# Side-chain replacements in a minibinder against a Corynebacterium EIIA protein

The starting design was a 63-residue minibinder that lay with two helices against the ascorbate-specific PTS system EIIA component from Corynebacterium.

Target sequence: MANLNLPASRVRVSEASDWRSAVTLCLSLLKEEGFVEQRYIDKVVESIASGKGLYMALGEGILLAHSRPEDGACKTGLSLVVLKNPIALGDNDSGKSIQLIFGLSAVDTHSHQELMSEFAKVLLQSSVRESLKSAPDVEAALSVLVTT

Starting design: PSLEEKLEAIRIMMKIMAIFADWEVDEEEDDGDDEEEKEEIKREMIEFAKILARILMKNFKLQ

Predicted complex (target, then binder):
Amino acid sequence: MANLNLPASRVRVSEASDWRSAVTLCLSLLKEEGFVEQRYIDKVVESIASGKGLYMALGEGILLAHSRPEDGACKTGLSLVVLKNPIALGDNDSGKSIQLIFGLSAVDTHSHQELMSEFAKVLLQSSVRESLKSAPDVEAALSVLVTT
Amino acid sequence: PSLEEKLEAIRIMMKIMAIFADWEVDEEEDDGDDEEEKEEIKREMIEFAKILARILMKNFKLQ
């Protein structure tokens, strides 16, 4: 059983017009609870805009938006934005689309490994990914994550 | 899962591994020449790879 430690306060089901708004919303859920500083968000957005951060798109509509702890990670944790419809990632027709945006903050190696392991338990299952993409609200999204 | 679903999982797993490795190995900010630190990072990467392999094996066996 996976334990993502992802409470309702850090999950949203929303629409977004562009990737900057979506990524900013997702990481702002972490910032609002003291997990990251604003500069952490800025660093992730800059990385994606430059093209260097496109590797954070894992395929199948998944983005794992993160940076290093020295960029402003204060606590280890996750956030999630489920987009009702997929959108393009990046500024220059990258060929990548996103619909499940995970924000990740980690402050040390051990907590990072644990979080990445729990993330993998959930997201390597096709049925879980597809159920999250179709979740109509936060409660539905959390239900998918708990039952996996 | 179908063969295509298994391949998707492997591709995602490989990207998860790459993100983990990149996060663990930042030679520009660490003291770079500490052989004990490099060995510890290698051990951690191997352990994570074993964890991911077990996750995939379990998922594929549910077929």

The binder's first helix supplied most of the interface, running from target Ser126 and Arg129 to target Arg68 and Thr109. Its second helix rested along the target's helical surface between Gln113 and Leu124. All structures here were modeled, so every effect on binding is a prediction and not a measurement. Each design was compared with the parent sequence, meaning the best one up to that point.

## Methionine in place of Lys6, phenylalanine in place of Trp23 and glycine in place of Glu28

Against the target, this form was predicted to perform far worse than the parent sequence. In the binder's first helix, Trp23 had touched target Pro69, Ala106, Asp108, Thr109 and His112, whereas Lys6 and the loop residue Glu28 had no steady partners. The variant could not be placed reliably, and no single replacement could be blamed.

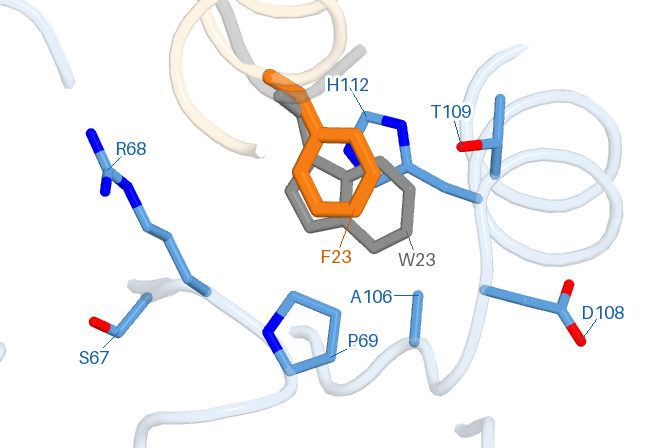
Phenylalanine in place of binder Trp23 near target Pro69, Thr109 and His112, with the old side chain gray, the new one orange and the target's residues blue. Throughout, dashed lines are the polar contacts of just the one model drawn; the description keeps to bonds found in a majority of the models.

## Alanine in place of Phe60

Carrying alanine here, the binder was probably much weaker than the parent sequence, and its position on the target became uncertain. Phe60, in the second helix, had made no lasting target contact, so its ring may have supported the binder's own fold.

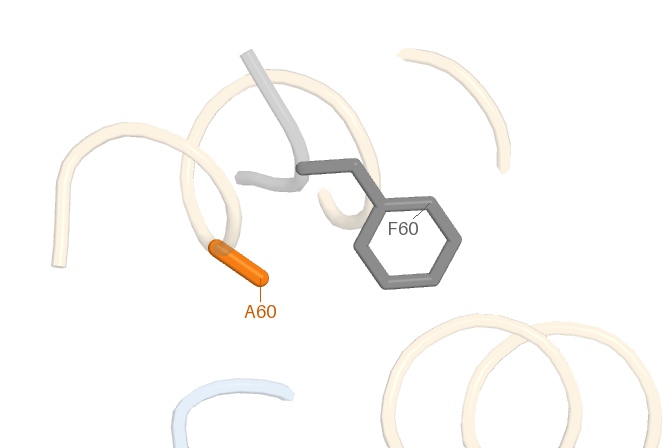
Alanine in place of binder Phe60, overlaid on the parent's pose, with no target residue close enough to draw.

## Asparagine in place of Lys15

With this replacement, the modeled complex appeared about as stable as the parent's. Lys15, in the first helix, had hydrogen-bonded to the backbone of target Ala57 while lying near the like-charged target Lys96. The neutral asparagine bonded to the backbone of target Leu58 instead, apparently an even exchange. The parent sequence was kept.

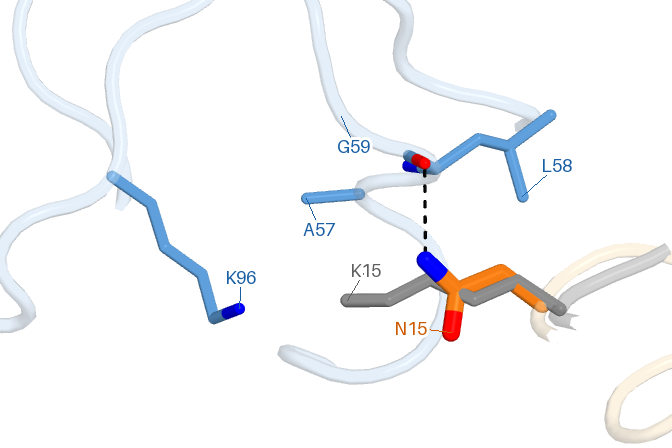
Asparagine in place of binder Lys15, beside target Ala57, Leu58 and Lys96.

## Phenylalanine in place of Ile16

The binder with Phe16 was expected to bind far less avidly than the parent sequence. Ile16 had sat midway along the first helix against target Phe119 and Ala120. No dependable binding arrangement emerged with phenylalanine, suggesting that the site was too snug for a ring.

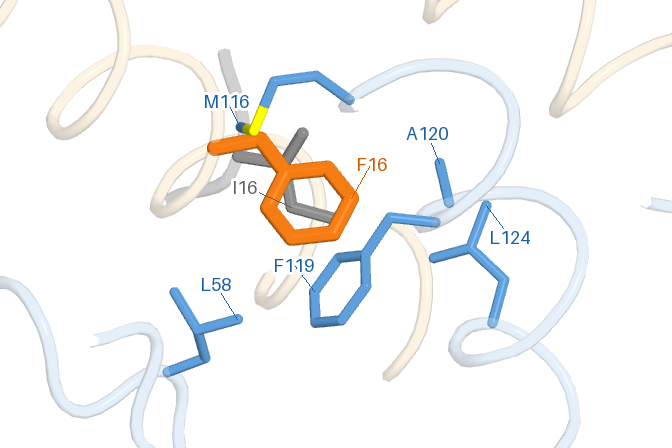
Phenylalanine in place of binder Ile16, among target Met116, Phe119 and Ala120.

## Phenylalanine in place of Glu8

This form was computed to perform far worse than the parent sequence. Glu8, early in the first helix, had formed a salt bridge with target Arg129 despite lying near the acidic target Glu60. Phenylalanine touched both residues but could not pair with a charge, and binder Ile12 lost its hold on target Glu60, Leu124 and Arg129. These losses seemed to outweigh the new contacts gained elsewhere.

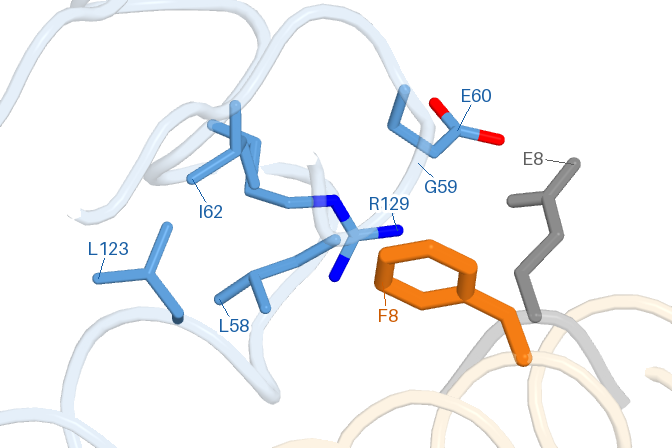
Phenylalanine in place of binder Glu8, near target Gly59, Glu60 and Arg129.

## Tyrosine in place of Leu52

Carrying Tyr52, the binder was probably much weaker than the parent sequence. Leu52, in the second helix, had only grazed target Ala120. The variant had no well-defined placement, perhaps because the larger, more polar ring disturbed the fit of the binder's helices.

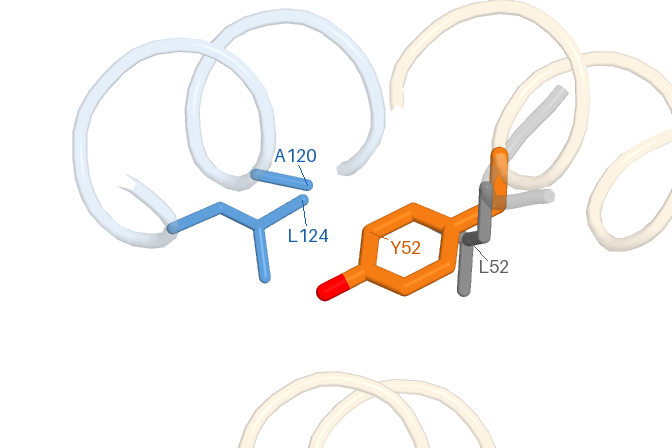
Tyrosine in place of binder Leu52, near target Ala120 and Leu124.

## Proline in place of Asp26

With proline here, the predicted complex appeared as stable as the parent's. Asp26, at the end of the first helix, had formed a salt bridge with target Arg68 but lay near target Glu70. Proline gave up both the attraction and the repulsion, which may have canceled out. The parent sequence stayed.

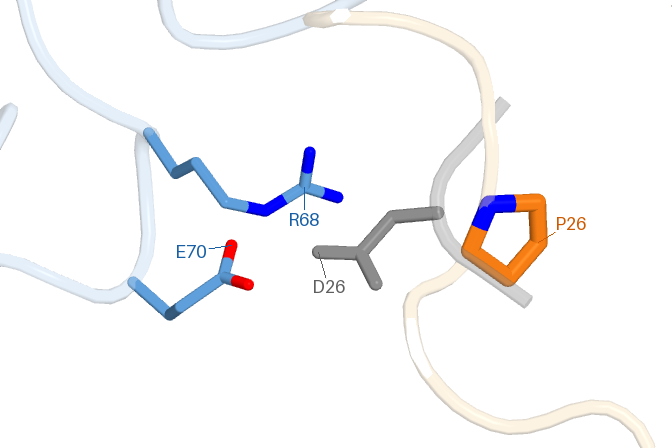
Proline in place of binder Asp26, beside target Arg68 and Glu70.

## Threonine in place of Ile51

The binder with Thr51 was expected to bind about as avidly as the parent sequence. Ile51, in the second helix, had brushed target Gln113 and Ser117, and threonine brushed only Ser117. So marginal a contact seemed to tolerate a smaller, polar side chain, though the replacement was not retained.

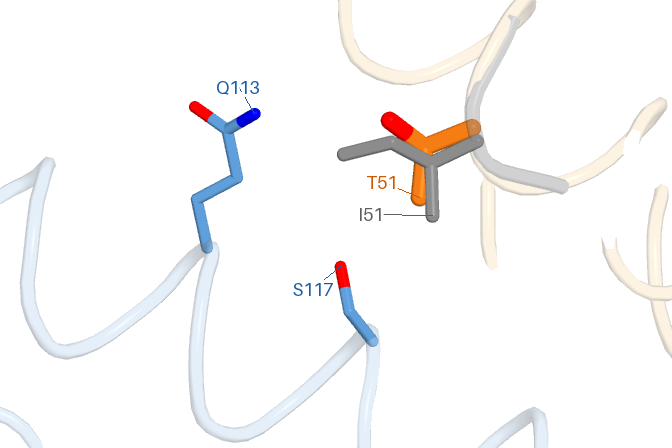
Threonine in place of binder Ile51, near target Gln113 and Ser117.

## Asparagine in place of Lys15, phenylalanine in place of Trp23 and glutamine in place of Ile55

Against the target, this combination was predicted to perform worse than the parent sequence. Binder Asn15 again bonded to target Leu58. Phe23 touched the same surface as tryptophan, but the backbone hydrogen bond to target Arg68 was gone. In the second helix, Gln55 kept isoleucine's contact with target Lys121 and lost target Ala120. This design alone could not separate their effects.

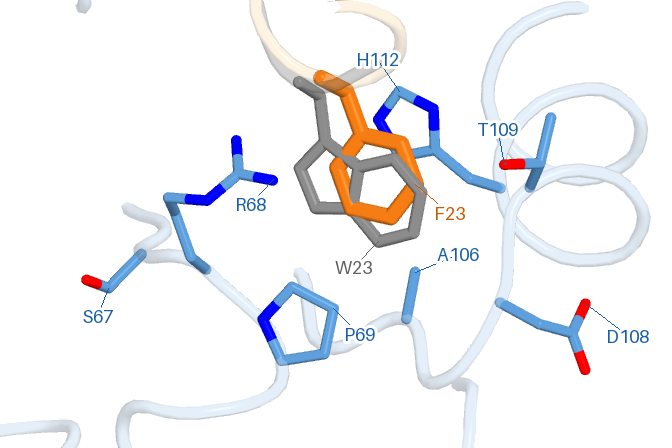
Phenylalanine in place of binder Trp23, near target Arg68, Pro69 and His112.

## Asparagine in place of Lys15, phenylalanine in place of Trp23 and leucine in place of Met45

Carrying these replacements, the binder was probably stronger than the parent sequence. Asn15 and Phe23 made the same contacts as in the previous design, and position 45, in the second helix, had no steady target partner before or after. Binder Arg11 gained a salt bridge with target Glu60, but it had also done so with Asn15 alone, without a net benefit. The contacts therefore left the gain unexplained. All three replacements passed into the new parent sequence.

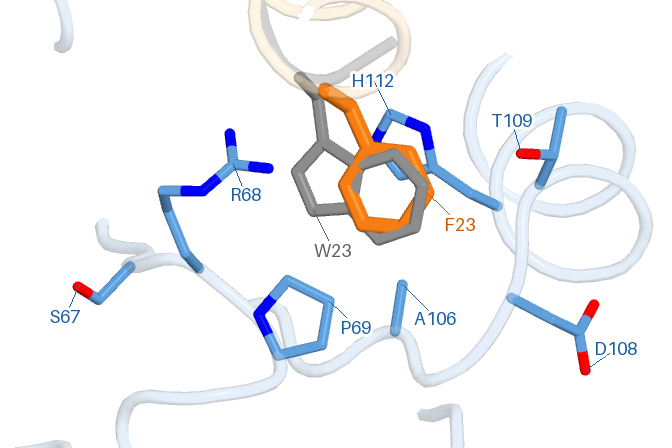
Phenylalanine in place of binder Trp23, among target Pro69, Ala106, Asp108, Thr109 and His112.

## Glutamine in place of Ile55

With this replacement alone, the modeled complex appeared less stable than that of the new parent. Isoleucine had covered target Ser117, Ala120 and Lys121, whereas glutamine touched Lys121 and Leu124, and the binder's Arg11 salt bridge disappeared. A branched hydrocarbon probably suited the small, nonpolar Ala120 better than an amide did.

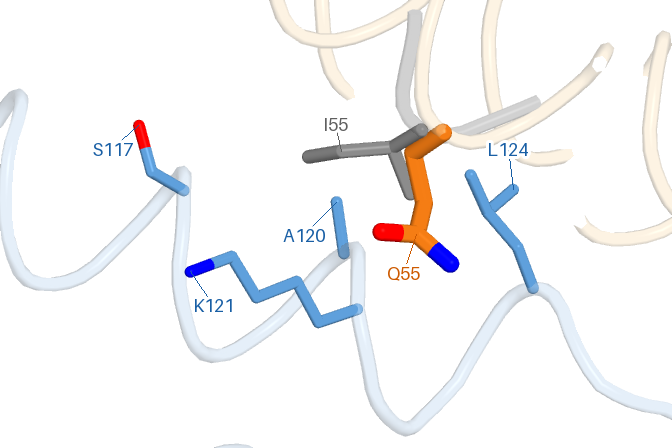
Glutamine in place of binder Ile55, facing target Ser117, Ala120, Lys121 and Leu124.

## Alanine in place of Ile12, methionine in place of Phe23 and asparagine in place of Glu44

This binder was expected to bind far less avidly than the parent sequence. In the first helix, Ile12 had contacted target Leu58, Glu60, Leu124 and Arg129, and Phe23 had covered the patch around target Pro69. Glu44, in the second helix, had only skimmed the target. The variant found no convincing position. Trimming two broad contacts was a plausible cause, but the replacements were not tested separately.

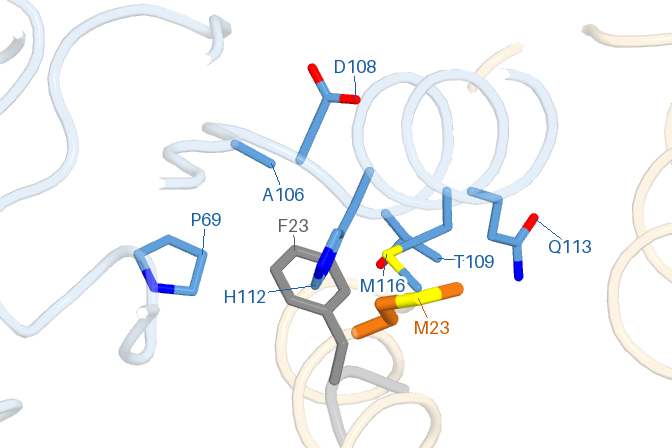
Methionine in place of binder Phe23, near target Pro69, Thr109 and His112.

## Leucine in place of Asn59

The Leu59 form was predicted to perform better than the parent sequence. Asn59, late in the second helix, had hardly reached target Leu124 and Gln125. Leucine settled against both, and binder Ala9 also gained contact with Leu124. A nonpolar side chain probably helped shield that target leucine from water. This design became the parent sequence.

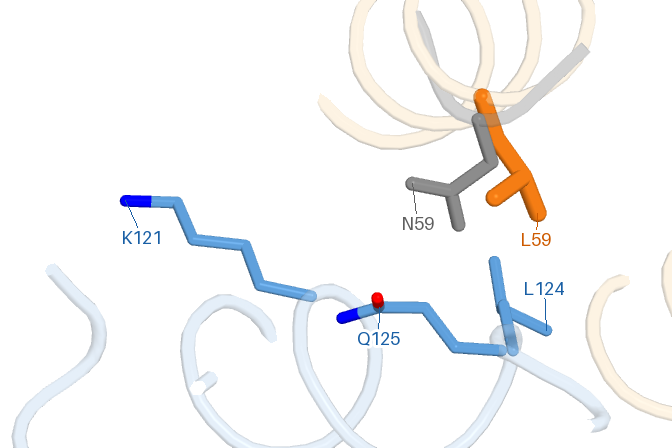
Leucine in place of binder Asn59, beside target Leu124 and Gln125.

## Methionine in place of Phe20

Carrying Met20, the binder was probably much weaker than the parent sequence. Phe20, in the first helix, had rested on target His112 and Gln113. Methionine kept both and added target Met116, but binder Glu24 lost its hydrogen bond to target Thr109 and binder Ile55 left target Ala120. The rigid ring may have braced the interface in a way a flexible chain could not.

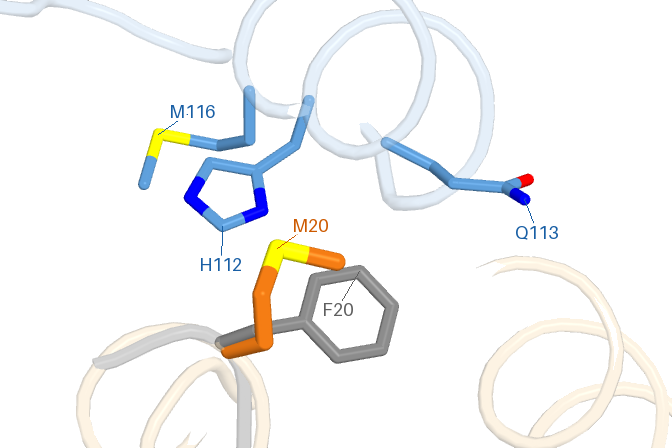
Methionine in place of binder Phe20, near target His112, Gln113 and Met116.

## Glutamine in place of Ile55, alongside Leu59

With glutamine in this background, the computed complex appeared less stable than the parent's. Gln55 hydrogen-bonded to the backbone of target Lys121 but again lost Ala120, while binder Ala9 and Met13 parted from target Leu124. One new hydrogen bond apparently did not repay the lost nonpolar contact.

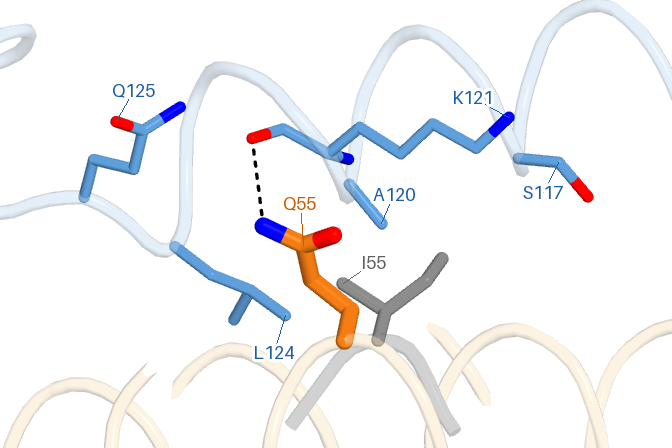
Glutamine in place of binder Ile55, near target Ala120 and Lys121.

## Tyrosine in place of Ala9

The binder with Tyr9 was expected to bind far less avidly than the parent sequence. Ala9, in the first helix, had lain directly against target Leu124. The variant could not be positioned with any certainty, suggesting that there was no room for a large ring.

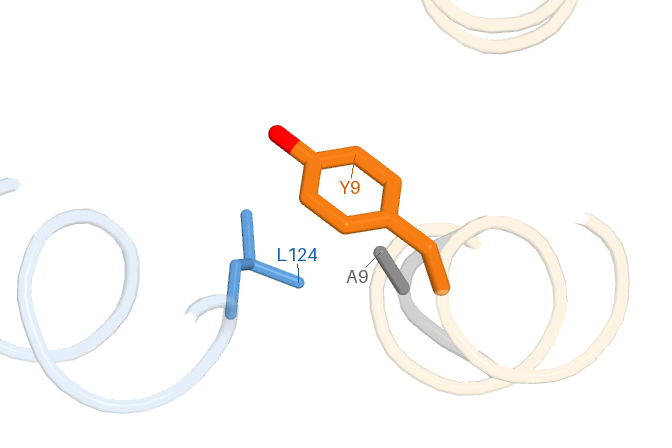
Tyrosine in place of binder Ala9, beside target Leu124.

## Leucine in place of Glu44

This form was predicted to perform far worse than the parent sequence, and it had no trustworthy placement. Glu44 had made only glancing contact with target Thr109 and Gln113, too little to explain so large a loss.

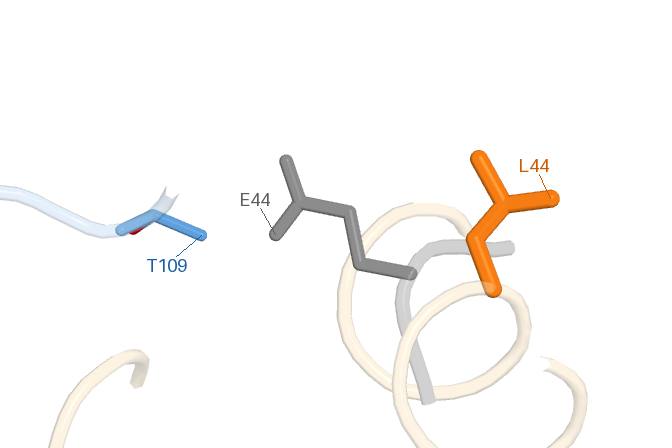
Leucine in place of binder Glu44, overlaid on the parent's pose near target Thr109.

## The resulting design and what the target favors

The best design overall carried Asn15, Phe23, Leu45 and Leu59. It was predicted to bind better than the starting design, with a confidently modeled interface.

Final design: PSLEEKLEAIRIMMNIMAIFADFEVDEEEDDGDDEEEKEEIKRELIEFAKILARILMKLFKLQ

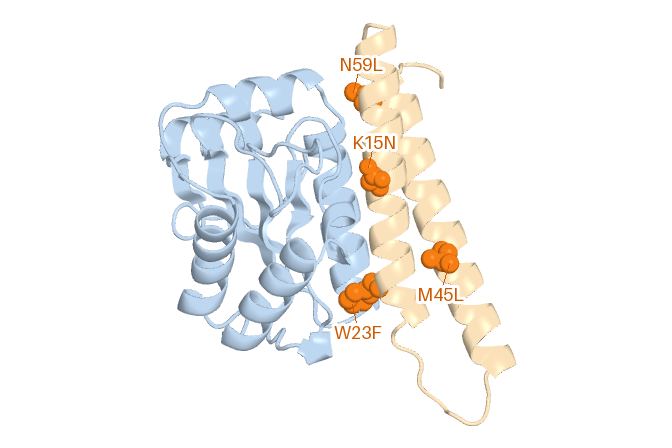
The whole final complex, with the target pale blue, the binder pale orange and the side chains that differ from the start as orange spheres.

The predictions favored a closely fitted, largely nonpolar binder face. Binder Ile12, Ile16, Ile19, Phe48 and Ile55 covered the surface around target Met116, Ala120 and Leu124, which a small Ala9 and an aliphatic Leu59 approached from the two helices. Aromatic residues suited the other end, with binder Phe20 against target His112 and Gln113, and phenylalanine or tryptophan at 23 beside target Pro69. Among the polar contacts, the models favored an acidic residue at binder position 8 for target Arg129, and retained binder Glu24's bond to target Thr109. Binder positions 15, 26 and 51 tolerated the alternatives tried.

The predictions argued against large rings at binder positions 8, 9, 16 and 52, methionine at 20 and glutamine at 55. They also favored keeping binder Phe60 and Glu44, even though these residues had little or no contact with the target.